Researcher: The target is a glycosyltransferase subfamily 4-like N-terminal domain-containing protein from Actinomycetota.

Target sequence: MRILMLSAAETATGERVHDLAAGLAYAGHDADLIAPEQPSPDAVVPRLRIARVPEYPPFVPESDRLAWALQLSAGMLERATRLAASAAYNLIHAHGWETAWAAAAAKTVFEIPMVSTLSDCEHGRAAGELDETGRLVAQAEWWLTYESRKTIVPDDGVRAQIETVFELPSAKQVVIGDGPGAVERTLETYERALADEAEMRRRGEDRPPLRVHGARTGSVRSE

Starting minibinder: REELEKLLELLKELFEELAEEEEENGPDFPDRFPFSKDELEFLGHFFEHMFNYLEESGNPDFQPVLEEYLEKKIERLRRRRRRFRFFLR

The two are predicted to dock like this:
């Protein structure tokens, strides 16, 4: 299959997303990864395309989290436009809240399902004490989970936080840790998301966010 | 700017759809569209940065994609509102 992957990750998390993308490529899938610029050139991996998002003036520091993420998302959508000229994607895999705007837009325009990964959430990071920026970050995290057929989390702790804070059922979440089999578990998650999407299209439904979360994709009962 | 006229009209139409949905949320908002305000806020921040990137990128294909996004988003909202009104009958 062909996966459009979005990552805002800077360091170790960025290496994990890159390793996942390379693992998918080595498994015989096509992966297009959109990520922030980095100083080092990208290693060549067959079936893996990497698009780096350039920064333009006025430059936004990463410490201004919201403005930086919004500018990055705008650039990610623009890069996705260029990549899509020579690709037809089966699925979007969005990593982290910074990608929420780009992922939601790409899902809408390309009309394909989405899987998201949240390594943590703002409520956990802030111990439940959100300032205005943190509220908007949590909102972006929520929108990712709402738009996704499945949300990947690293462990049961994050799964439980997201279930509580976002009312995202465990059935919509998949726990995939680092280590052997992560690529295979991720591929299984993609297959489930594609199957869920096919089922929802056969039924002809979209679900509103409040009454039908998570595994209730197509959650507004038509009638 | 004339080259942005369609994009700006679609953006206006989208925010009007969300604002109308938010006004339809009454005292019993859990039974309606409680996230229209949050969606307005989420999208509003994005479009400010989108215009800057549209101007800076030099990609002639980016504006049509943004217009398609807005058109499809508006249609999804209209379908959502029609389904809700159907259940009220």
């Amino acid at each position: 299959m062909r996966i459009l992957m979005l990552s805002a990750a800077e360091t170790a998390t960025g290496e994990r997303v890159h390793d996942l993308a390379a693992g998918l490529a080595y498994a015989g899938h096509d992966a297009d990864l959109i990520a922030p610029e980095q100083p080092s050139p990208d290693a060549v991996v067959p079936r893996l395309r990497i698009a780096r998002v350039p920064e333009y003036p006025p430059f936004v520091p990463e410490s201004d989290r919201l403005a930086w993420a919004l500018q990055l998302s705008a650039g990610m959508l623009e890069r996705a436009t260029r990549l899509a000229a020579s690709a037809a994607y089966n699925l979007i895999h969005a990593h982290g809240w910074e990608t929420a705007w780009a992922a939601a837009a790409a899902k809408t325009v390309f009309e394909i399902p989405m899987v998201s990964t949240l390594s943590d959430c703002e409520h956990g990071r802030a111990a439940g004490e959100l300032d205005e920026t943190g509220r908007l970050v949590a909102q972006a995290e929520w929108w990712l989970t709402y738009e996704s057929r499945k949300t990947i989390v690293p462990d049961d702790g994050v799964r439980a936080q997201i279930e509580t804070v976002f009312e995202l059922p465990s059935a919509k979440q998949v726990v995939i840790g680092d280590g052997p089999g992560a690529v295979e578990r991720t591929l299984e998650t993609y297959e489930r998301a594609l199957a869920d999407e096919a089922e929802m299209r056969r039924r002809g439904e979209d679900r509103p966010p409040l009454r039908v979360h998570g595994a209730r994709t197509g959650s507004v009962r038509s009638e | 700017r004339e080259e942005l006229e369609k994009l700006l009209e679609l953006l206006k139409e989208l925010f009007e759809e969300l604002a109308e949905e938010e006004e339809e949320n009454g005292p019993d908002f859990p039974d309606r569209f409680p996230f229209s305000k949050d969606e307005l806020e989420f999208l509003g921040h994005f479009f400010e940065h989108m215009f800057n990137y549209l101007e800076e990128s030099g990609n002639p294909d980016f504006q049509p994609v943004l217009e398609e996004y807005l058109e499809k988003k508006i249609e999804r909202l209209r379908r959502r509102r029609r389904r809700f009104r159907f259940f009220l009958r």

Modeller: All structures and effects on binding described here are computed predictions, not laboratory measurements.

Researcher: The first trial changes the binder's phenylalanine 29 to aspartate and glutamate 39 to glycine. What happens?

Modeller: The variant is predicted to bind worse. Position 29, in a loop, has no stable contact either way. Glu39, in helix 2, rests against the target's Trp143, whereas glycine only grazes the target's Leu136, and the binder shifts. Glycine removes a side chain and tends to loosen helices, which may explain the loss, though neither edit is isolated.

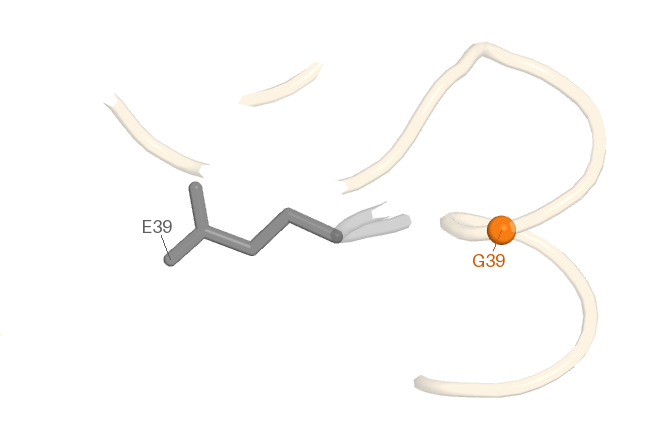
Glutamate 39 to glycine, with the old binder laid onto the new pose and no target residue near enough to draw; close-ups show old side chains gray, new ones orange and target residues blue. Only one of the repeated predictions is pictured each time, with dashes for its possible hydrogen bonds; a bond that most other predictions lack is treated as absent in the text.

Researcher: What about proline 34 to lysine, phenylalanine 42 to tryptophan, leucine 66 to lysine and arginine 79 to lysine?

Modeller: Together they are predicted to be very harmful, leaving no reliable pose. Of the original residues, only Phe42 is well engaged, lying against the target's Ala100, Trp101 and Trp143 and hydrogen bonding to Trp101 through its backbone. Tryptophan may be too bulky there, but the other edits could also contribute.

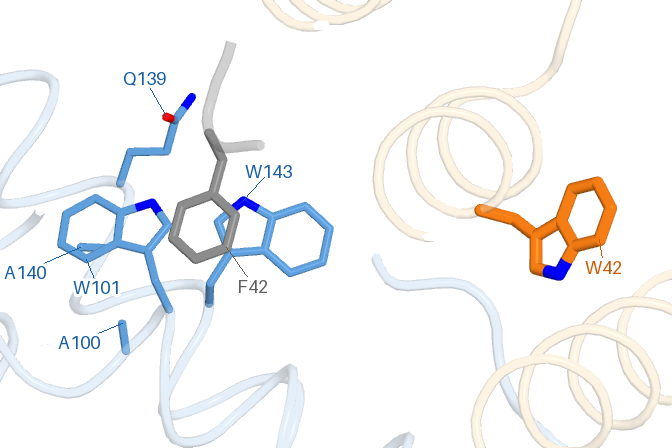
Phenylalanine 42 to tryptophan, laid onto the earlier pose beside the target's Ala100, Trp101 and Trp143.

Researcher: And arginine 76 to glutamate alone?

Modeller: That is predicted to bind far worse. Arg76, in helix 3, forms a salt bridge with the target's Glu147. Glutamate loses it and merely brushes the target's Val220 as the pose moves. Replacing an attraction with a like charge is the probable cause.

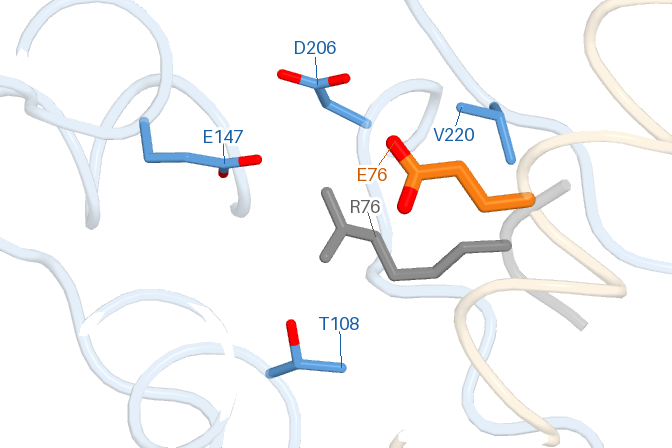
Arginine 76 to glutamate, with the target's Thr108, Glu147, Asp206 and Val220.

Researcher: How does glutamate 71 to lysine fare?

Modeller: It is predicted to be harmless, with no real gain, so the starting design remains the running best. The pose shifts, but neither residue at this helix 3 position keeps in touch with the target, which presumably makes the charge reversal tolerable.

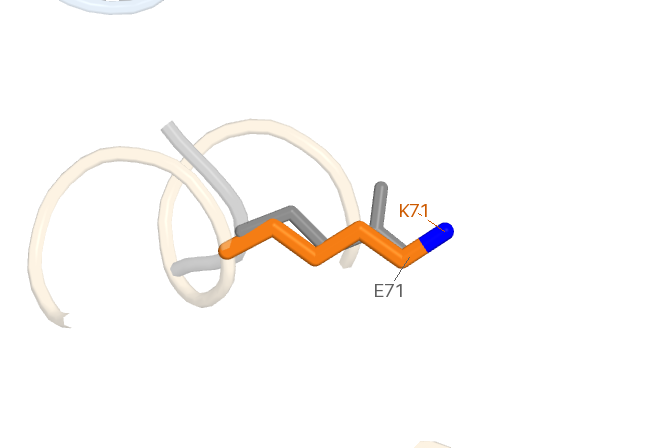
Glutamate 71 to lysine, with no target residue near enough to draw.

Researcher: What does tyrosine 53 to phenylalanine do?

Modeller: The edit is predicted to be very harmful. Tyr53, in helix 2, lies against the target's Val53, Tyr56, Ala74, Gly75 and Glu78 and hydrogen bonds to the backbone of the target's Pro54. Phenylalanine keeps most of that packing but loses the bond and the Val53 contact, and the binder moves. The hydroxyl seems to help seat an aromatic ring here.

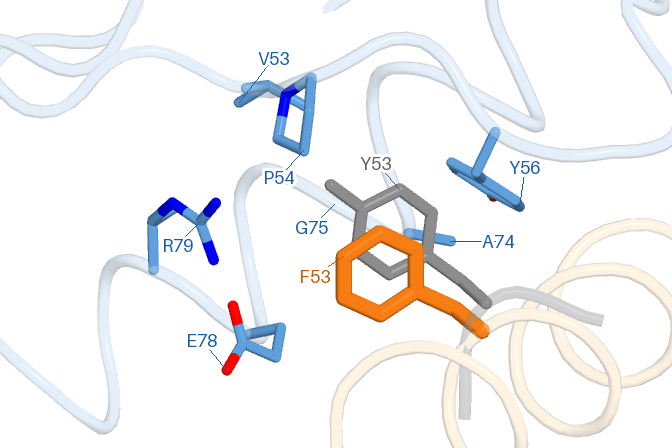
Tyrosine 53 to phenylalanine, among the target's Val53, Pro54, Tyr56, Ala74 and Glu78.

Researcher: Take phenylalanine 35 to asparagine, histidine 49 to aspartate, tyrosine 53 to leucine and asparagine 59 to serine.

Modeller: This combination is predicted to bind much worse. Position 35 lets go of the target's Trp142, and position 49 keeps the target's Gln71 but loses Ala67 and Leu70. Leu53 and Ser59 give up hydrogen bonds to the target's Pro54 and Glu78, respectively. With so much thinning at once, no single edit can be blamed.

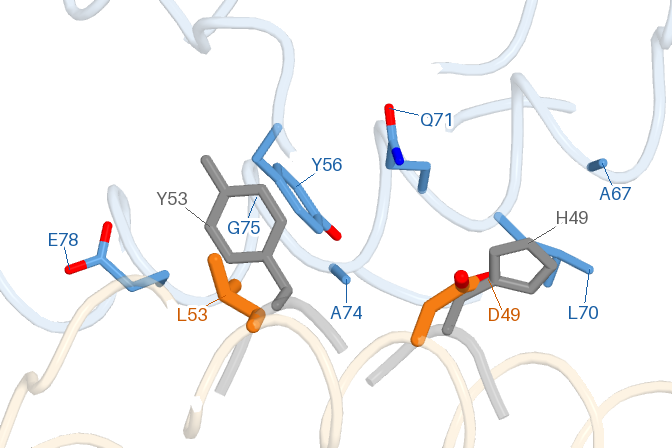
Tyrosine 53 to leucine and histidine 49 to aspartate, near the target's Tyr56, Leu70, Gln71 and Ala74.

Researcher: What comes of methionine 50 to leucine with leucine 77 to valine?

Modeller: The pair is predicted to be helpful, and both edits enter the running best. Met50, in helix 2, scarcely reaches the target's Ala74, while leucine settles against it in a shifted pose. The binder's position 77 makes no lasting contact before or after. A snugger hydrophobic fit at 50 is plausible, although the valine could act indirectly.

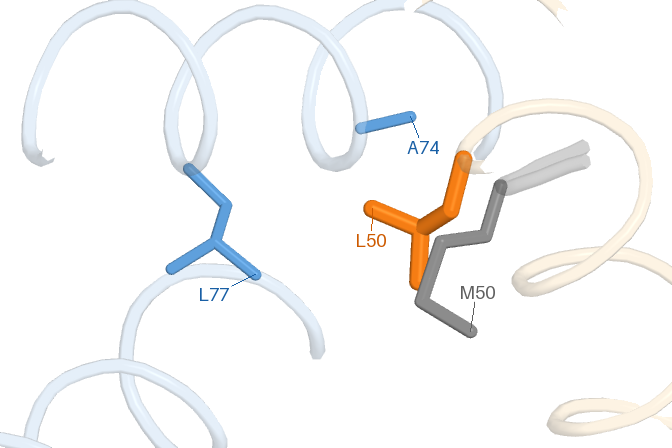
Methionine 50 to leucine, beside the target's Ala74 and Leu77.

Researcher: From there, what about aspartate 38 to tyrosine, tyrosine 53 to leucine, tyrosine 69 to phenylalanine and arginine 83 to glutamate?

Modeller: The set is predicted to bind worse. Position 38 trades a salt bridge with the target's Arg135 for packing on Leu136 and Gln139. Leu53 retains only the target's Tyr56 and Ala74, and position 83 leaves the target's Pro208. Phe69 keeps tyrosine's contacts. The lost polar interactions may outweigh the new packing.

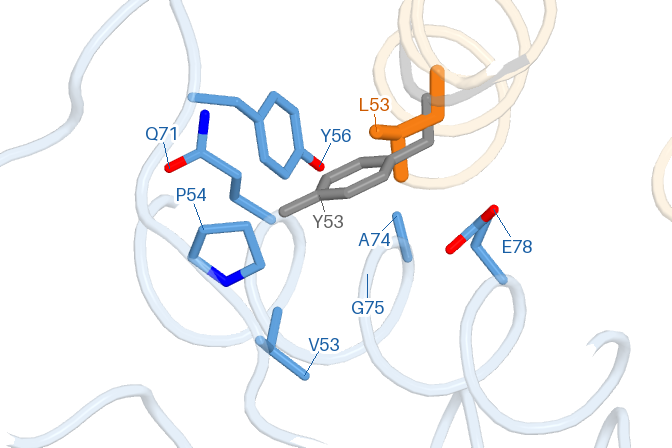
Tyrosine 53 to leucine, with the target's Pro54, Tyr56, Ala74 and Glu78.

Researcher: And aspartate 38 to glutamate, phenylalanine 46 to methionine, tyrosine 69 to aspartate and phenylalanine 87 to serine?

Modeller: These are predicted to be very harmful, and the model cannot place the binder with confidence. In the running best, Phe46 covers the target's Leu70, Ser73, Ala74 and Trp101, while Tyr69 covers the target's Ala105, Thr108 and Val109. Removing both rings and putting a charge against a largely nonpolar patch is a likely explanation, though the effects cannot be separated.

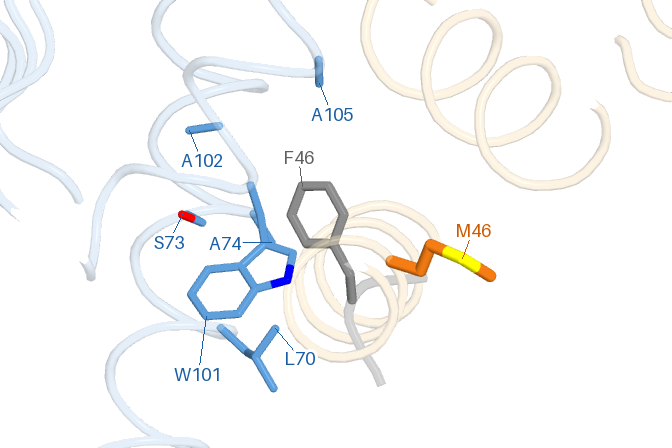
Phenylalanine 46 to methionine, laid onto the earlier pose near the target's Leu70, Ser73, Ala74 and Trp101.

Researcher: How about histidine 49 to asparagine by itself?

Modeller: It is predicted to bind better and is carried forward. His49, in helix 2, touches the target's Leu70 and Gln71, while asparagine touches only Leu70. A small, neutral side chain may sit more comfortably, but the contacts do not explain the gain.

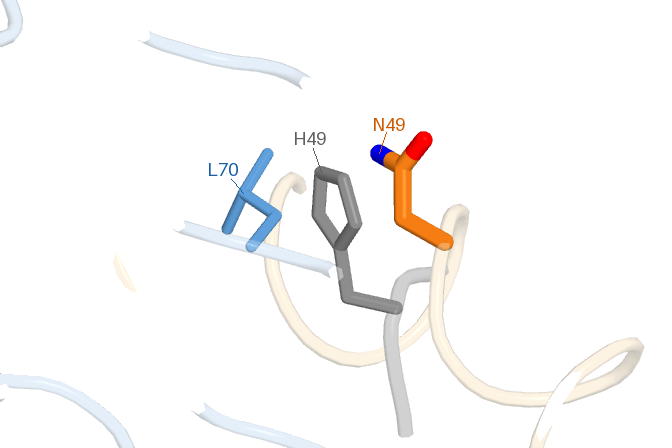
Histidine 49 to asparagine, beside the target's Leu70, with the old binder laid onto the new pose.

Researcher: What follows from phenylalanine 35 to histidine?

Modeller: Predicted binding is about unchanged, and the running best stands. Histidine gives up phenylalanine's contacts with the target's Trp142 and Tyr146, but the binder's Pro34 now meets the target's Trp143 and Tyr146. The neighbouring loop residue may compensate.

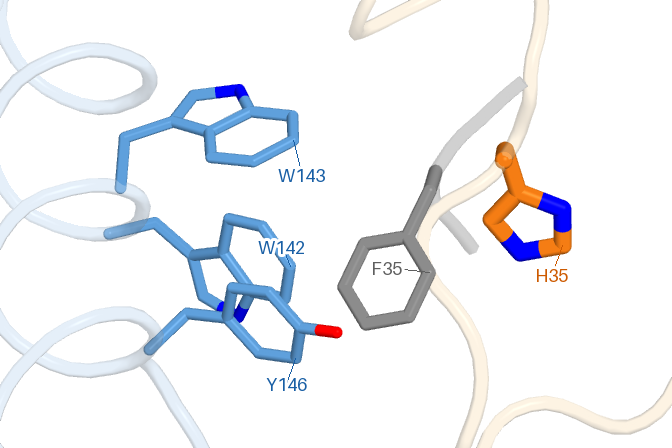
Phenylalanine 35 to histidine, with the target's Trp142, Trp143 and Tyr146.

Researcher: Suppose phenylalanine 35 to histidine comes with phenylalanine 42 to serine, tyrosine 53 to leucine and phenylalanine 87 to tryptophan.

Modeller: That design is predicted to bind better, and all four edits join the running best. Three edited positions actually lose contacts: His35 just skims the target's Gln139, Ser42 keeps only the target's Trp101, and Leu53 holds the target's Tyr56 and Ala74 without the Pro54 bond. Position 87 has no steady partner.

However, the binder resettles, and its Arg32, Phe33 and Pro34 gain the target's Glu167, Trp142 and Trp143, respectively. Smaller side chains may allow this new seating, though no one edit can take the credit. Leu53 also appears in two losing combinations, so its value may depend on its surroundings.

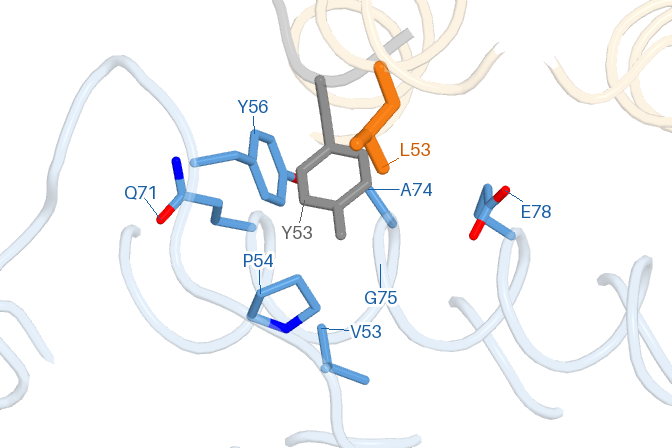
Tyrosine 53 to leucine, shown with the target's Pro54, Tyr56, Gln71 and Ala74.

Researcher: What about arginine 32 to lysine, glutamate 41 to arginine, phenylalanine 46 to lysine and asparagine 49 to threonine?

Modeller: The result is predicted to bind far worse, with no dependable pose. Before the edits, Arg32 pairs with the target's Glu167, Glu41 sits near the like-charged Glu132 of the target, and Asn49 touches the target's Gln71. Phe46 lies on the target's Ser73, Ala74 and Trp101, where burying lysine would be costly. That is the leading suspect, but it is not isolated.

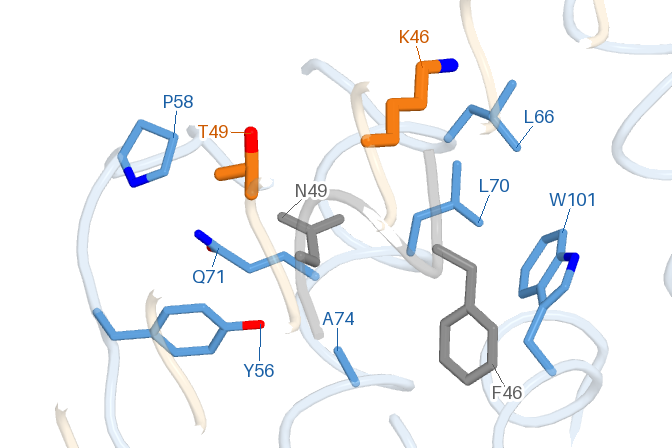
Phenylalanine 46 to lysine and asparagine 49 to threonine, laid onto the earlier pose near the target's Leu70, Gln71, Ala74 and Trp101.

Researcher: And tyrosine 69 to phenylalanine on its own?

Modeller: It is predicted to be harmful. The ring stays on the target's Ala105 and Thr108 but loses Val109. Elsewhere, the binder's Asp38 and Ser57 lose hydrogen bonds, while its Asn59 gains one. Tyr69 shows no hydrogen bond to the target itself, so its hydroxyl may help by positioning the ring.

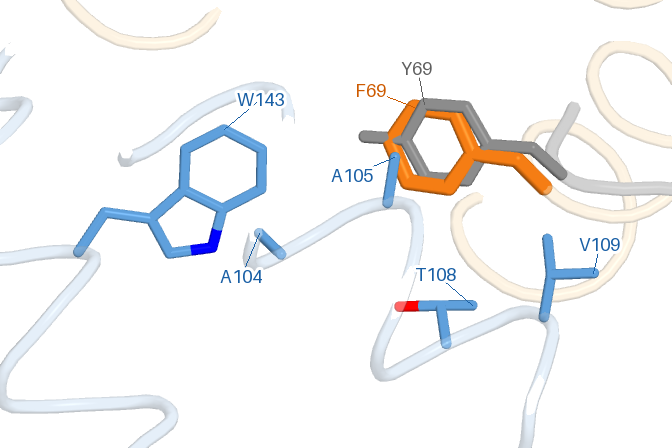
Tyrosine 69 to phenylalanine, against the target's Ala105, Thr108 and Val109.

Researcher: What does aspartate 61 to leucine do?

Modeller: That edit is predicted to be very harmful, and no trustworthy pose emerges. Asp61 only grazes the target's Thr81, so contacts do not account for this. Aspartate often stabilizes the start of a helix, and it may do so for helix 3.

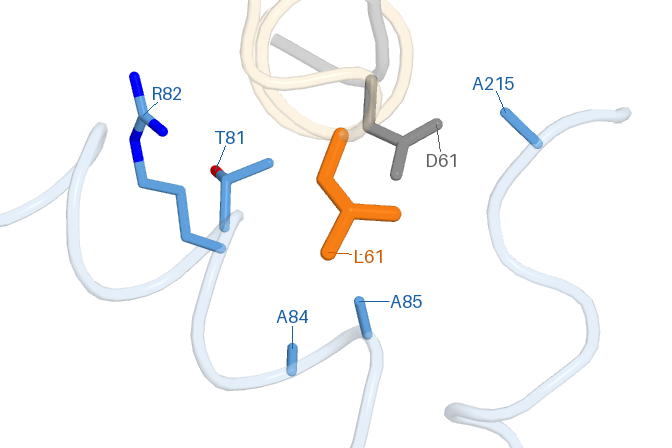
Aspartate 61 to leucine, laid onto the earlier pose near the target's Thr81, Arg82 and Ala85.

Researcher: Which design is best overall?

Modeller: The one carrying His35, Ser42, Asn49, Leu50, Leu53, Val77 and Trp87. It is predicted to bind far better than the start, with a confidently modelled interface.

Final sequence: REELEKLLELLKELFEELAEEEEENGPDFPDRFPHSKDELESLGHFFENLFNLLEESGNPDFQPVLEEYLEKKIERVRRRRRRFRFWLR

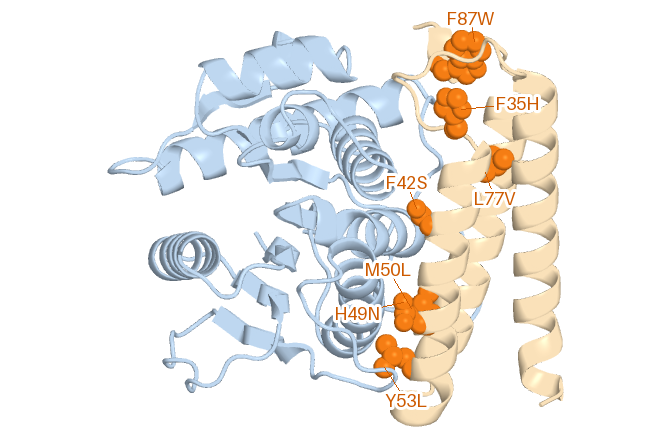
The final complex, with the target pale blue, the binder pale orange and side chains that differ from the start as orange spheres.

Researcher: What does this target want from a binder?

Modeller: The predictions favor a hydrophobic centre, with the binder's Phe46, Leu50 and Leu53 around the target's Ala74, Phe62 on the target's Leu77, and Tyr69 on the target's Ala105, Thr108 and Val109. The binder's Phe33 and Pro34 cover the target's Trp142 and Trp143. Around these, the binder's Arg32, Asp38, Lys72 and Arg76 pair with the target's Glu167, Arg135, Glu111 and Glu147, respectively, though only Arg76 is probed alone.

They also favor neutral asparagine at binder position 49 and aspartate at 61, and accept small serine at 42 alongside its companion edits. They argue against a negative charge at 76, against phenylalanine replacing tyrosine at 53 or 69 and, less certainly, against extra bulk at 42 or charges at 46 and 69.